# A nanobody against Rhodohalobacter steroid delta-isomerase

A phenylalanine on a loop of Rhodohalobacter steroid delta-isomerase marked this site, alongside a second phenylalanine, paired methionines and several glutamates. All structures and outcomes here were computed, and none was tested in the laboratory.

Target: MDYPVQQQFEAFNNRDIDAFMESYAPKITVENGSGEEMMSGSEEIRTFYSSVFKNSPNLHCEIVNRTSVGDWVFDEEKIQGLNAEGFPEEAHAVVAYLVDDGQITFVRMYT

Starting nanobody: QVQLQESGGGLVQPGGSLRLSCAASGTGHNLLNAGWYRQAPGKERELVASINLLGDTNYAESVEGRFTISRDNVKNTLYLQMNSLKPEDTAMYYCRDFVTDSWGQGTQVTVSS

Modelled complex:
Amino acid sequence: MDYPVQQQFEAFNNRDIDAFMESYAPKITVENGSGEEMMSGSEEIRTFYSSVFKNSPNLHCEIVNRTSVGDWVFDEEKIQGLNAEGFPEEAHAVVAYLVDDGQITFVRMYT
Amino acid sequence: QVQLQESGGGLVQPGGSLRLSCAASGTGHNLLNAGWYRQAPGKERELVASINLLGDTNYAESVEGRFTISRDNVKNTLYLQMNSLKPEDTAMYYCRDFVTDSWGQGTQVTVSS
Repeated sequence: MDYPVQQQFEAFNNRDIDAFMESYAPKITVENGSGEEMMSGSEEIRTFYSSVFKNSPNLHCEIVNRTSVGDWVFDEEKIQGLNAEGFPEEAHAVVAYLVDDGQITFVRMYT
Repeated sequence: QVQLQESGGGLVQPGGSLRLSCAASGTGHNLLNAGWYRQAPGKERELVASINLLGDTNYAESVEGRFTISRDNVKNTLYLQMNSLKPEDTAMYYCRDFVTDSWGQGTQVTVSS
């Protein structure tokens, strides 16, 4: 159940956008912690993370804790080396992933 | 291929207010990480205000307390509310999408008595 989540985590740390995108369903939805939709569809995911990967040569994510219940995976993540305008270099979040048919179909980010 | 179009500029007296809009065209959500810049004649373009994906905002010291950046993700539009305008705010104002590094064509703001 958590394989696509692990795959995109590893791709993130390799800044490999093509491998990263393999984990996401075409109709992926991403929300922030208040339920506001931030991104919809895999093209928007690719656009955002392509920019992050290109600009962040020292990008690194650590999974501090992972919990799985049913089709859900919850990762406590610490990110460093983030170089994106308007973001701090370090981030700390809990990310909820919903996995269906081997791909991530929904993400919510809690900060 | 995000296209940005600013509007809402104009001539205003000192102490007045204007609200700038930046509409993004194209597919999906844009302006998730975006900002407003301005350029007065003979000066370099400077960042005025920015907003990130999480909603955090930042302001240039010269406009803090007077300008407010906001975003409407449904309308795919970035706003700059400008209050208590001063002659030194006179400039061409541009919006920028930081993710795609896209710029609008600008809207002129002139503050003159």

Numbering runs sequentially along each chain, without an antibody scheme. Initially, the binder's CDR1 lay against target Glu37, Met38 and Glu44, CDR2 covered the loop's Phe87, and CDR3 reached helical Thr47 and Phe48. Substitutions always refer to the binder, and each variant was compared with the working design, the best up to that point.

## The acidic edge and the hydrophobic centre

With arginine in place of Asn30 in CDR1 and lysine in place of Asn58 in CDR2, predicted affinity rose sharply. Neither asparagine had held a steady contact. Arg30 formed salt bridges with target Glu37 and Glu44, hydrogen-bonded to the Glu37 backbone and lay against Met38, while Lys58 met target Gly86. A long, positive side chain plausibly suited this acidic edge, though the substitutions were not tested separately. This became the working design.

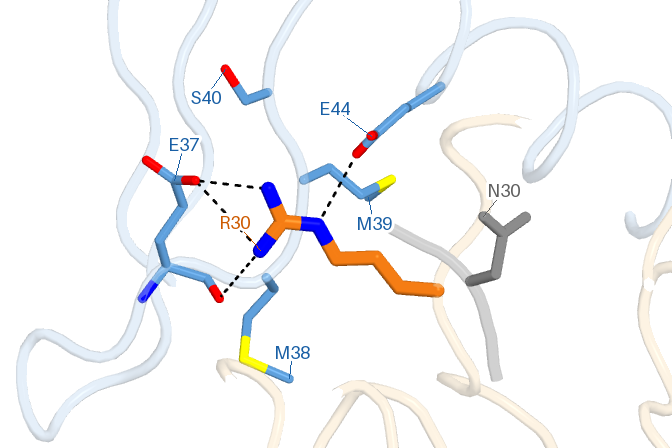
Arginine (new side chain, orange) in place of Asn30 (old, gray), with target Glu37, Met38 and Glu44 (blue). Dashes in these pictures mark polar contacts in a single prediction; the text goes by what most predictions agree on, which may be fewer bonds.

Threonine in place of both Ile51 and Val99, with glutamate in place of Leu54, made predicted affinity fall steeply. No reliable binding arrangement emerged. Val99 in CDR3 had rested on target Thr47, Phe48 and Ser51, and Leu54 in CDR2 on target Thr111, so added polarity may have spoiled that packing.

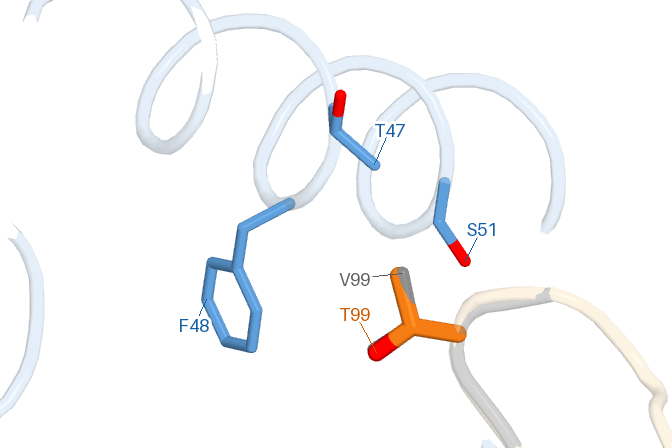
Threonine in place of Val99, overlaid on the earlier pose, beside target Thr47, Phe48 and Ser51.

Leucine in place of Asn52, valine in place of Leu53 and glutamine in place of Val99 brought a large fall in predicted affinity. In CDR2, the shorter Val53 no longer reached target Met39 or Met109, and Leu52 added contact with target Gly86. Gln99 hydrogen-bonded to the target's Phe48 backbone but left Thr47. Lost hydrophobic packing may have outweighed these gains.

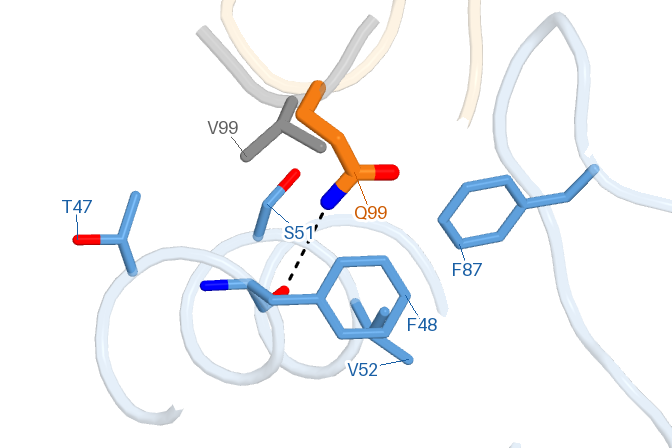
Glutamine in place of Val99, near target Thr47, Phe48 and Phe87.

Asparagine in place of Gly28, glutamate in place of Asn33 and threonine in place of Leu54 lowered predicted affinity. In CDR1, Asn33 had touched target Phe48 and Phe87, whereas Glu33 kept only Phe48, perhaps because a charge sat poorly among aromatic rings. The other positions' contacts changed little.

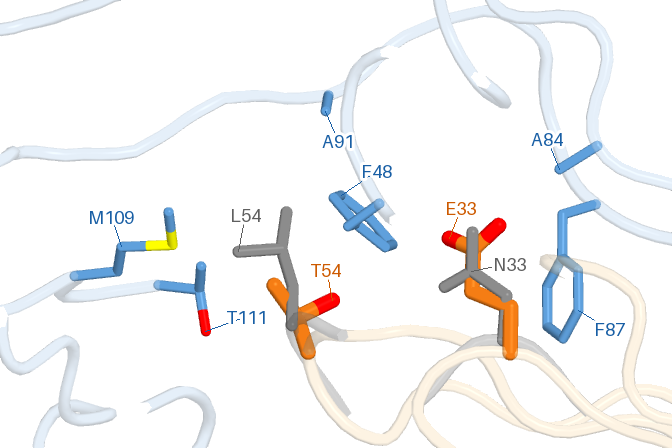
Glutamate in place of Asn33 and threonine in place of Leu54, with target Phe48, Phe87 and Thr111.

## The helix and the methionine pair

Phenylalanine in place of Gly28 in CDR1 cut predicted affinity sharply. Glycine had only grazed target Glu44, and the ring settled against Glu44 and Thr47. However, binder Leu32 lost target Met38 and binder Asn33 lost target Phe48, suggesting a cost to central packing in this setting.

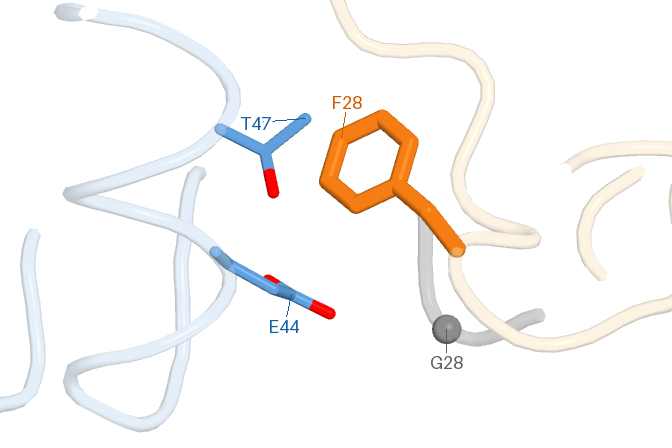
Phenylalanine in place of Gly28, beside target Glu44 and Thr47.

With glutamate in place of Asp101 in CDR3, predicted affinity held about level. Aspartate had no steady partner, and glutamate merely brushed target Lys54 and Asn55. The substitution was not kept.

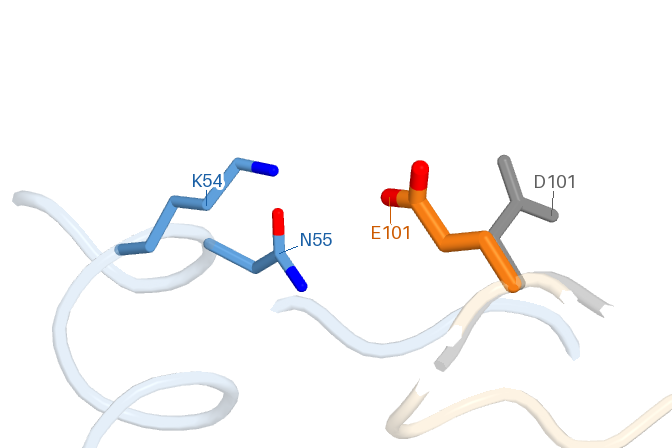
Glutamate in place of Asp101, near target Lys54 and Asn55.

Asparagine in place of both Arg30 and Lys58, plus valine in place of Ala34, sent predicted affinity far down. Asn30 offered only a backbone hydrogen bond to target Glu44, Asn58 scarcely reached target Gly86, and Val34 made no lasting contact. This supported the earlier pair's value, although valine may have shared the blame.

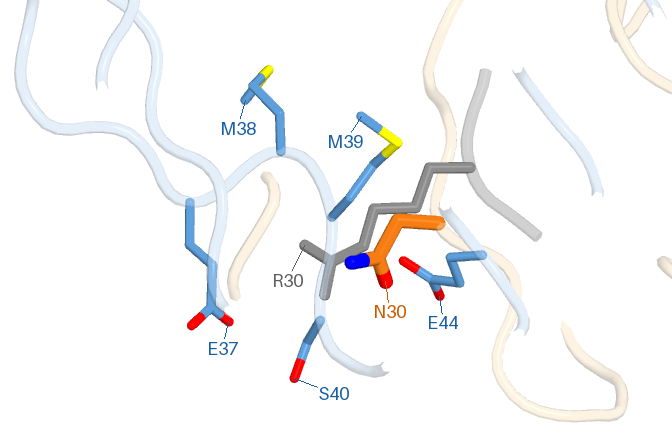
Asparagine in place of Arg30, with target Glu37, Met38 and Glu44.

Valine in place of Leu32 in CDR1 reduced predicted affinity. Leucine had spanned target Met38, Met39 and Phe48, while valine kept only Met38, apparently too short to fill the space.

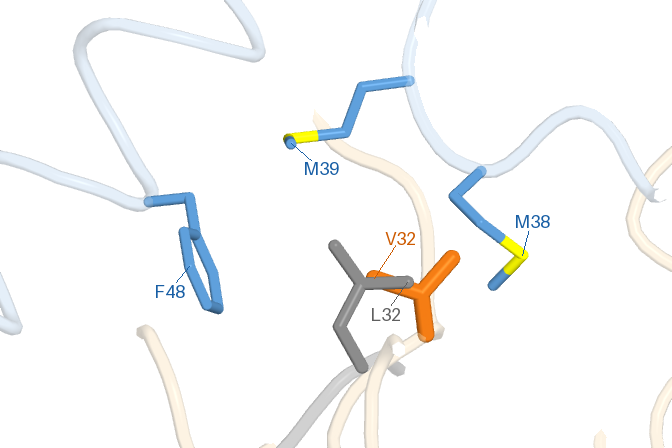
Valine in place of Leu32, with target Met38, Met39 and Phe48.

Alanine in place of Gly28, lysine in place of Ala34 and leucine in place of Ile51 produced a steep fall in predicted affinity. The original residues had been marginal contacts, and none of their replacements engaged the target steadily. The binder shifted, pulling its Leu32 off target Met38 and Phe48, so the harm was probably indirect.

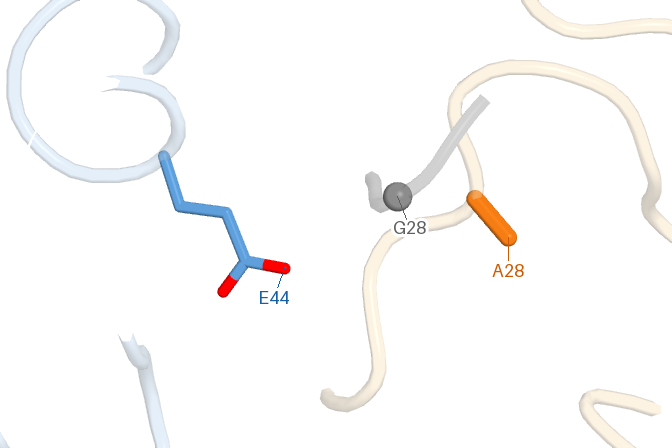
Alanine in place of Gly28, near target Glu44.

Given isoleucine in place of Gly28, proline in place of Ile51 and phenylalanine in place of Leu53, predicted affinity fell heavily. Phe53 kept leucine's partners and added target Phe87, while Ile28 and Pro51 stayed peripheral. These contacts did not explain the result, though proline might have strained CDR2.

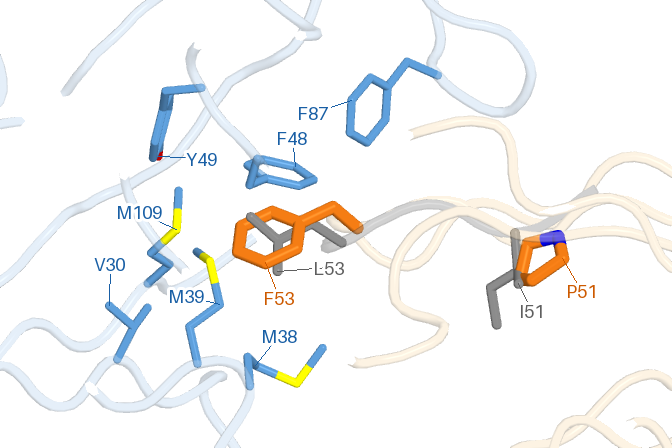
Phenylalanine in place of Leu53 and proline in place of Ile51, with target Met38, Phe48, Phe87 and Met109.

Methionine in place of Leu32 also caused a large fall in predicted affinity. It only skimmed target Met38 and lost Met39 and Phe48. Since valine had also fared worse, leucine's particular shape seemed to matter beyond its hydrophobicity.

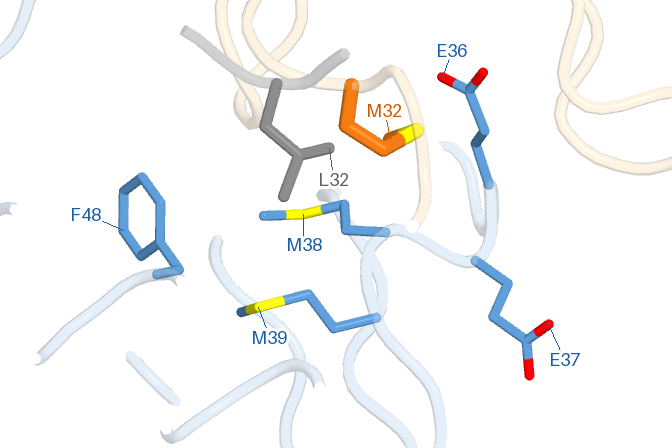
Methionine in place of Leu32, with target Met38, Met39 and Phe48.

When phenylalanine in place of Gly28 was paired with glutamate in place of Asp101, predicted affinity fell. The ring again met target Glu44 and Thr47, and Glu101 hardly reached target Asn55. Binder Leu32 lost target Met38 and Phe48, again suggesting disturbed central packing.

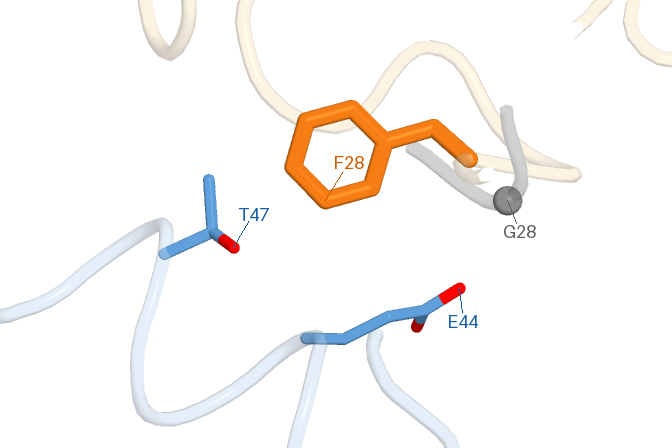
Phenylalanine in place of Gly28, against target Glu44 and Thr47.

## The Phe87 loop and its surroundings

Phenylalanine in place of Gly28 with tyrosine in place of Phe98 in CDR3 lowered predicted affinity greatly. Phe98 had leaned on target Phe87, but Tyr98 lay against Glu85 instead. Phe28 made only glancing contact with the target helix and binder Leu53 lost target Met109, pointing to a poorer overall fit.

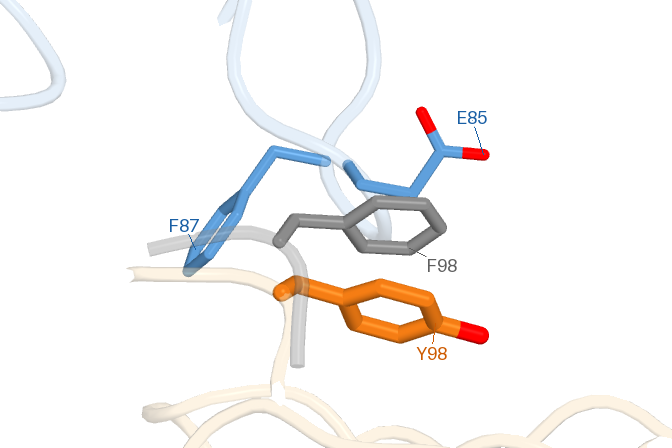
Tyrosine in place of Phe98, with target Glu85 and Phe87.

With tryptophan in place of Arg30, arginine in place of Asn52 and phenylalanine in place of Leu54, predicted affinity plunged. The model could not place this binder with confidence. Tryptophan could not supply the salt bridges to target Glu37 and Glu44, and the larger CDR2 residues may have crowded the area around target Phe87 and Thr111.

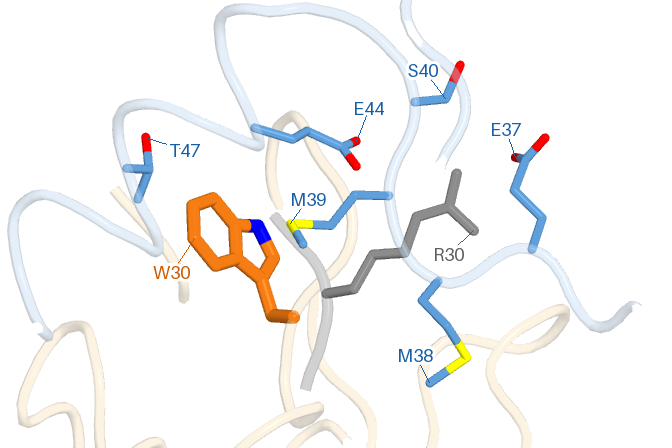
Tryptophan in place of Arg30, overlaid on the earlier pose, near target Glu37, Met38 and Glu44.

Proline in place of Leu32 and serine in place of Asn33 led to a sharp fall in predicted affinity. Pro32 retained just a trace of contact with target Met38. Ser33 hydrogen-bonded to the target's Glu85 backbone but gave up Phe48 and Phe87, probably a poor exchange.

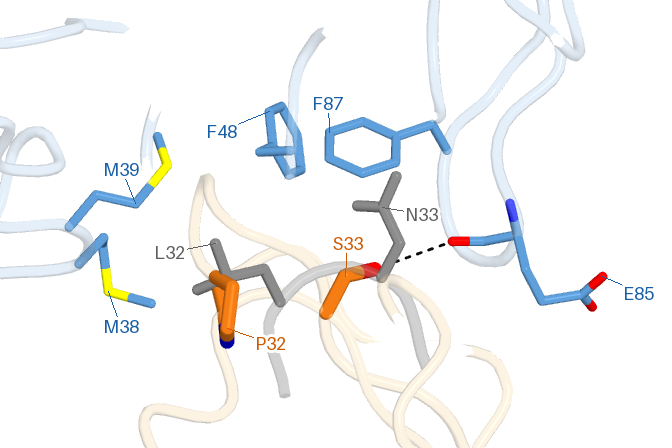
Proline in place of Leu32 and serine in place of Asn33, with target Met38, Phe48, Glu85 and Phe87.

Phenylalanine in place of Gly28, glycine in place of Asn52 and tyrosine in place of Phe98 raised predicted affinity. Phe28 rested on target Glu44 and Thr47, Tyr98 stayed on target Phe87, and binder Leu32 kept its partners. Gly52 largely gave up asparagine's contact with Phe87, which binder Lys58 now reached. The same aromatic pair had fared much worse with Asn52, so glycine made the difference in this combination, perhaps by giving the target loop room. All three substitutions entered the working design.

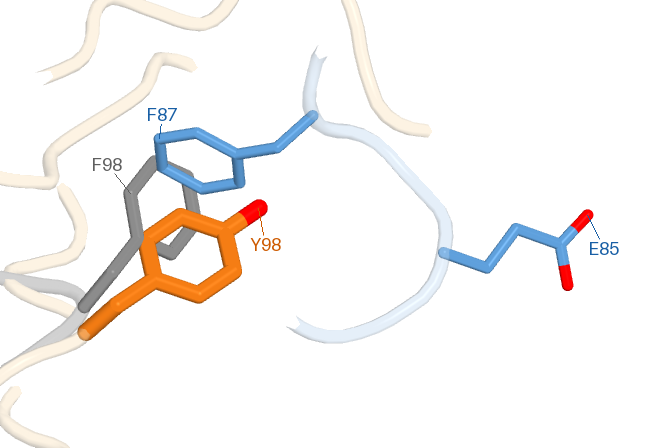
Tyrosine in place of Phe98, beside target Glu85 and Phe87.

## CDR1 and the neighbouring leucines

With alanine in place of His29, predicted affinity rose. Neither residue held a steady contact in this setting, so direct interactions did not explain the gain. Neighbouring Phe28 added target Glu43, hinting that CDR1 had resettled, while binder Val99 lost packing with target Ser51. Alanine was carried forward.

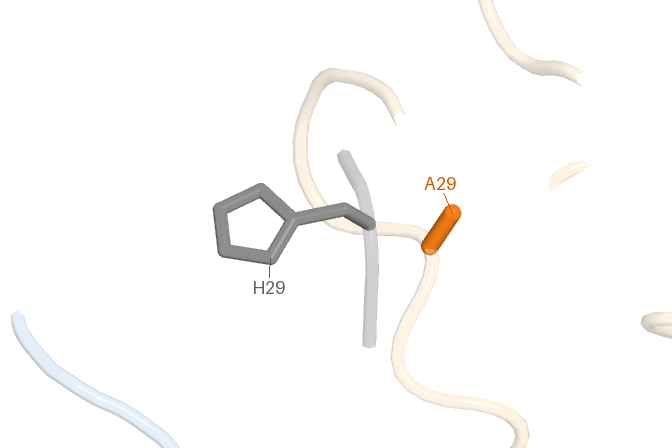
Alanine in place of His29, with no target residue close enough to draw.

Tyrosine in place of Leu32 and isoleucine in place of Leu53 made predicted affinity fall. Tyr32 hydrogen-bonded to the target's Met38 backbone but lost Phe48, and Ile53 left target Met38 and Met39. Binder Arg30 also lost its salt bridge to target Glu37. Together, the new shapes seemed to fit less well than the leucines.

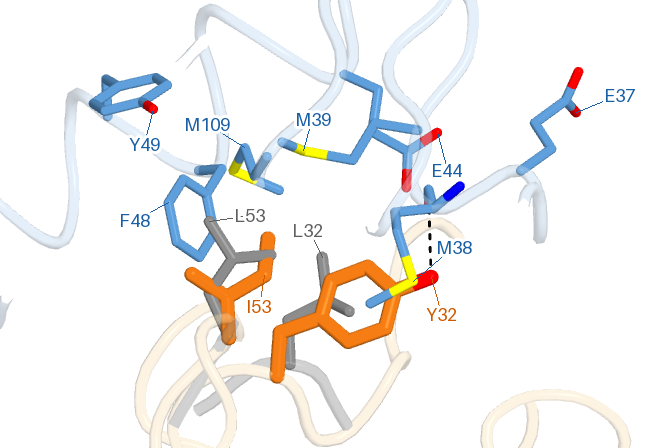
Isoleucine in place of Leu53 and tyrosine in place of Leu32, with target Met38, Met39, Phe48 and Met109.

## What the target wants from a binder

The best design carried Phe28, Ala29, Arg30, Gly52, Lys58 and Tyr98. Its interface was modelled with confidence, and its predicted affinity stood far above the start.

Final nanobody: QVQLQESGGGLVQPGGSLRLSCAASGTFARLLNAGWYRQAPGKERELVASIGLLGDTKYAESVEGRFTISRDNVKNTLYLQMNSLKPEDTAMYYCRDYVTDSWGQGTQVTVSS

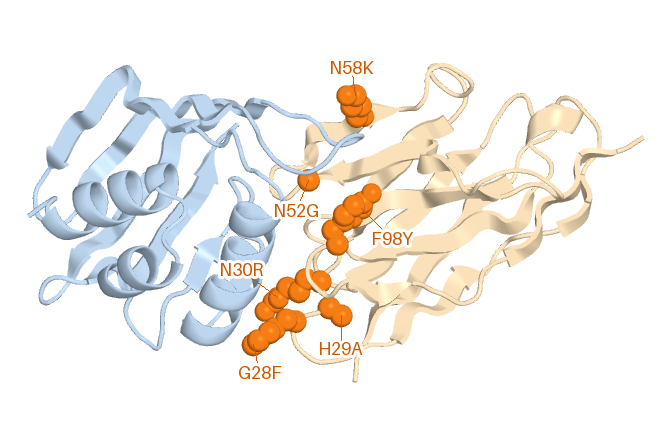
The final complex, with the target pale blue, the binder pale orange and side chains differing from the start as orange spheres.

The predictions favored a hydrophobic centre of binder Leu32 and Leu53 over target Met38, Met39 and Phe48, with binder Val99 on the target helix. They favored arginine at binder position 30 for target Glu37 and Glu44, and binder Asn33, Lys58 and an aromatic residue at 98 around target Phe87. Binder Phe28 helped only in a combination that included Gly52, and alanine then outperformed histidine at 29.

They disfavored every replacement tried for Leu32 and the loss of the arginine and lysine pair. Variants altering Leu53 or making positions 54 and 99 polar also fared worse, though always alongside other substitutions. New contacts at the rim generally did not make up for lost packing on target Met38 and Phe48.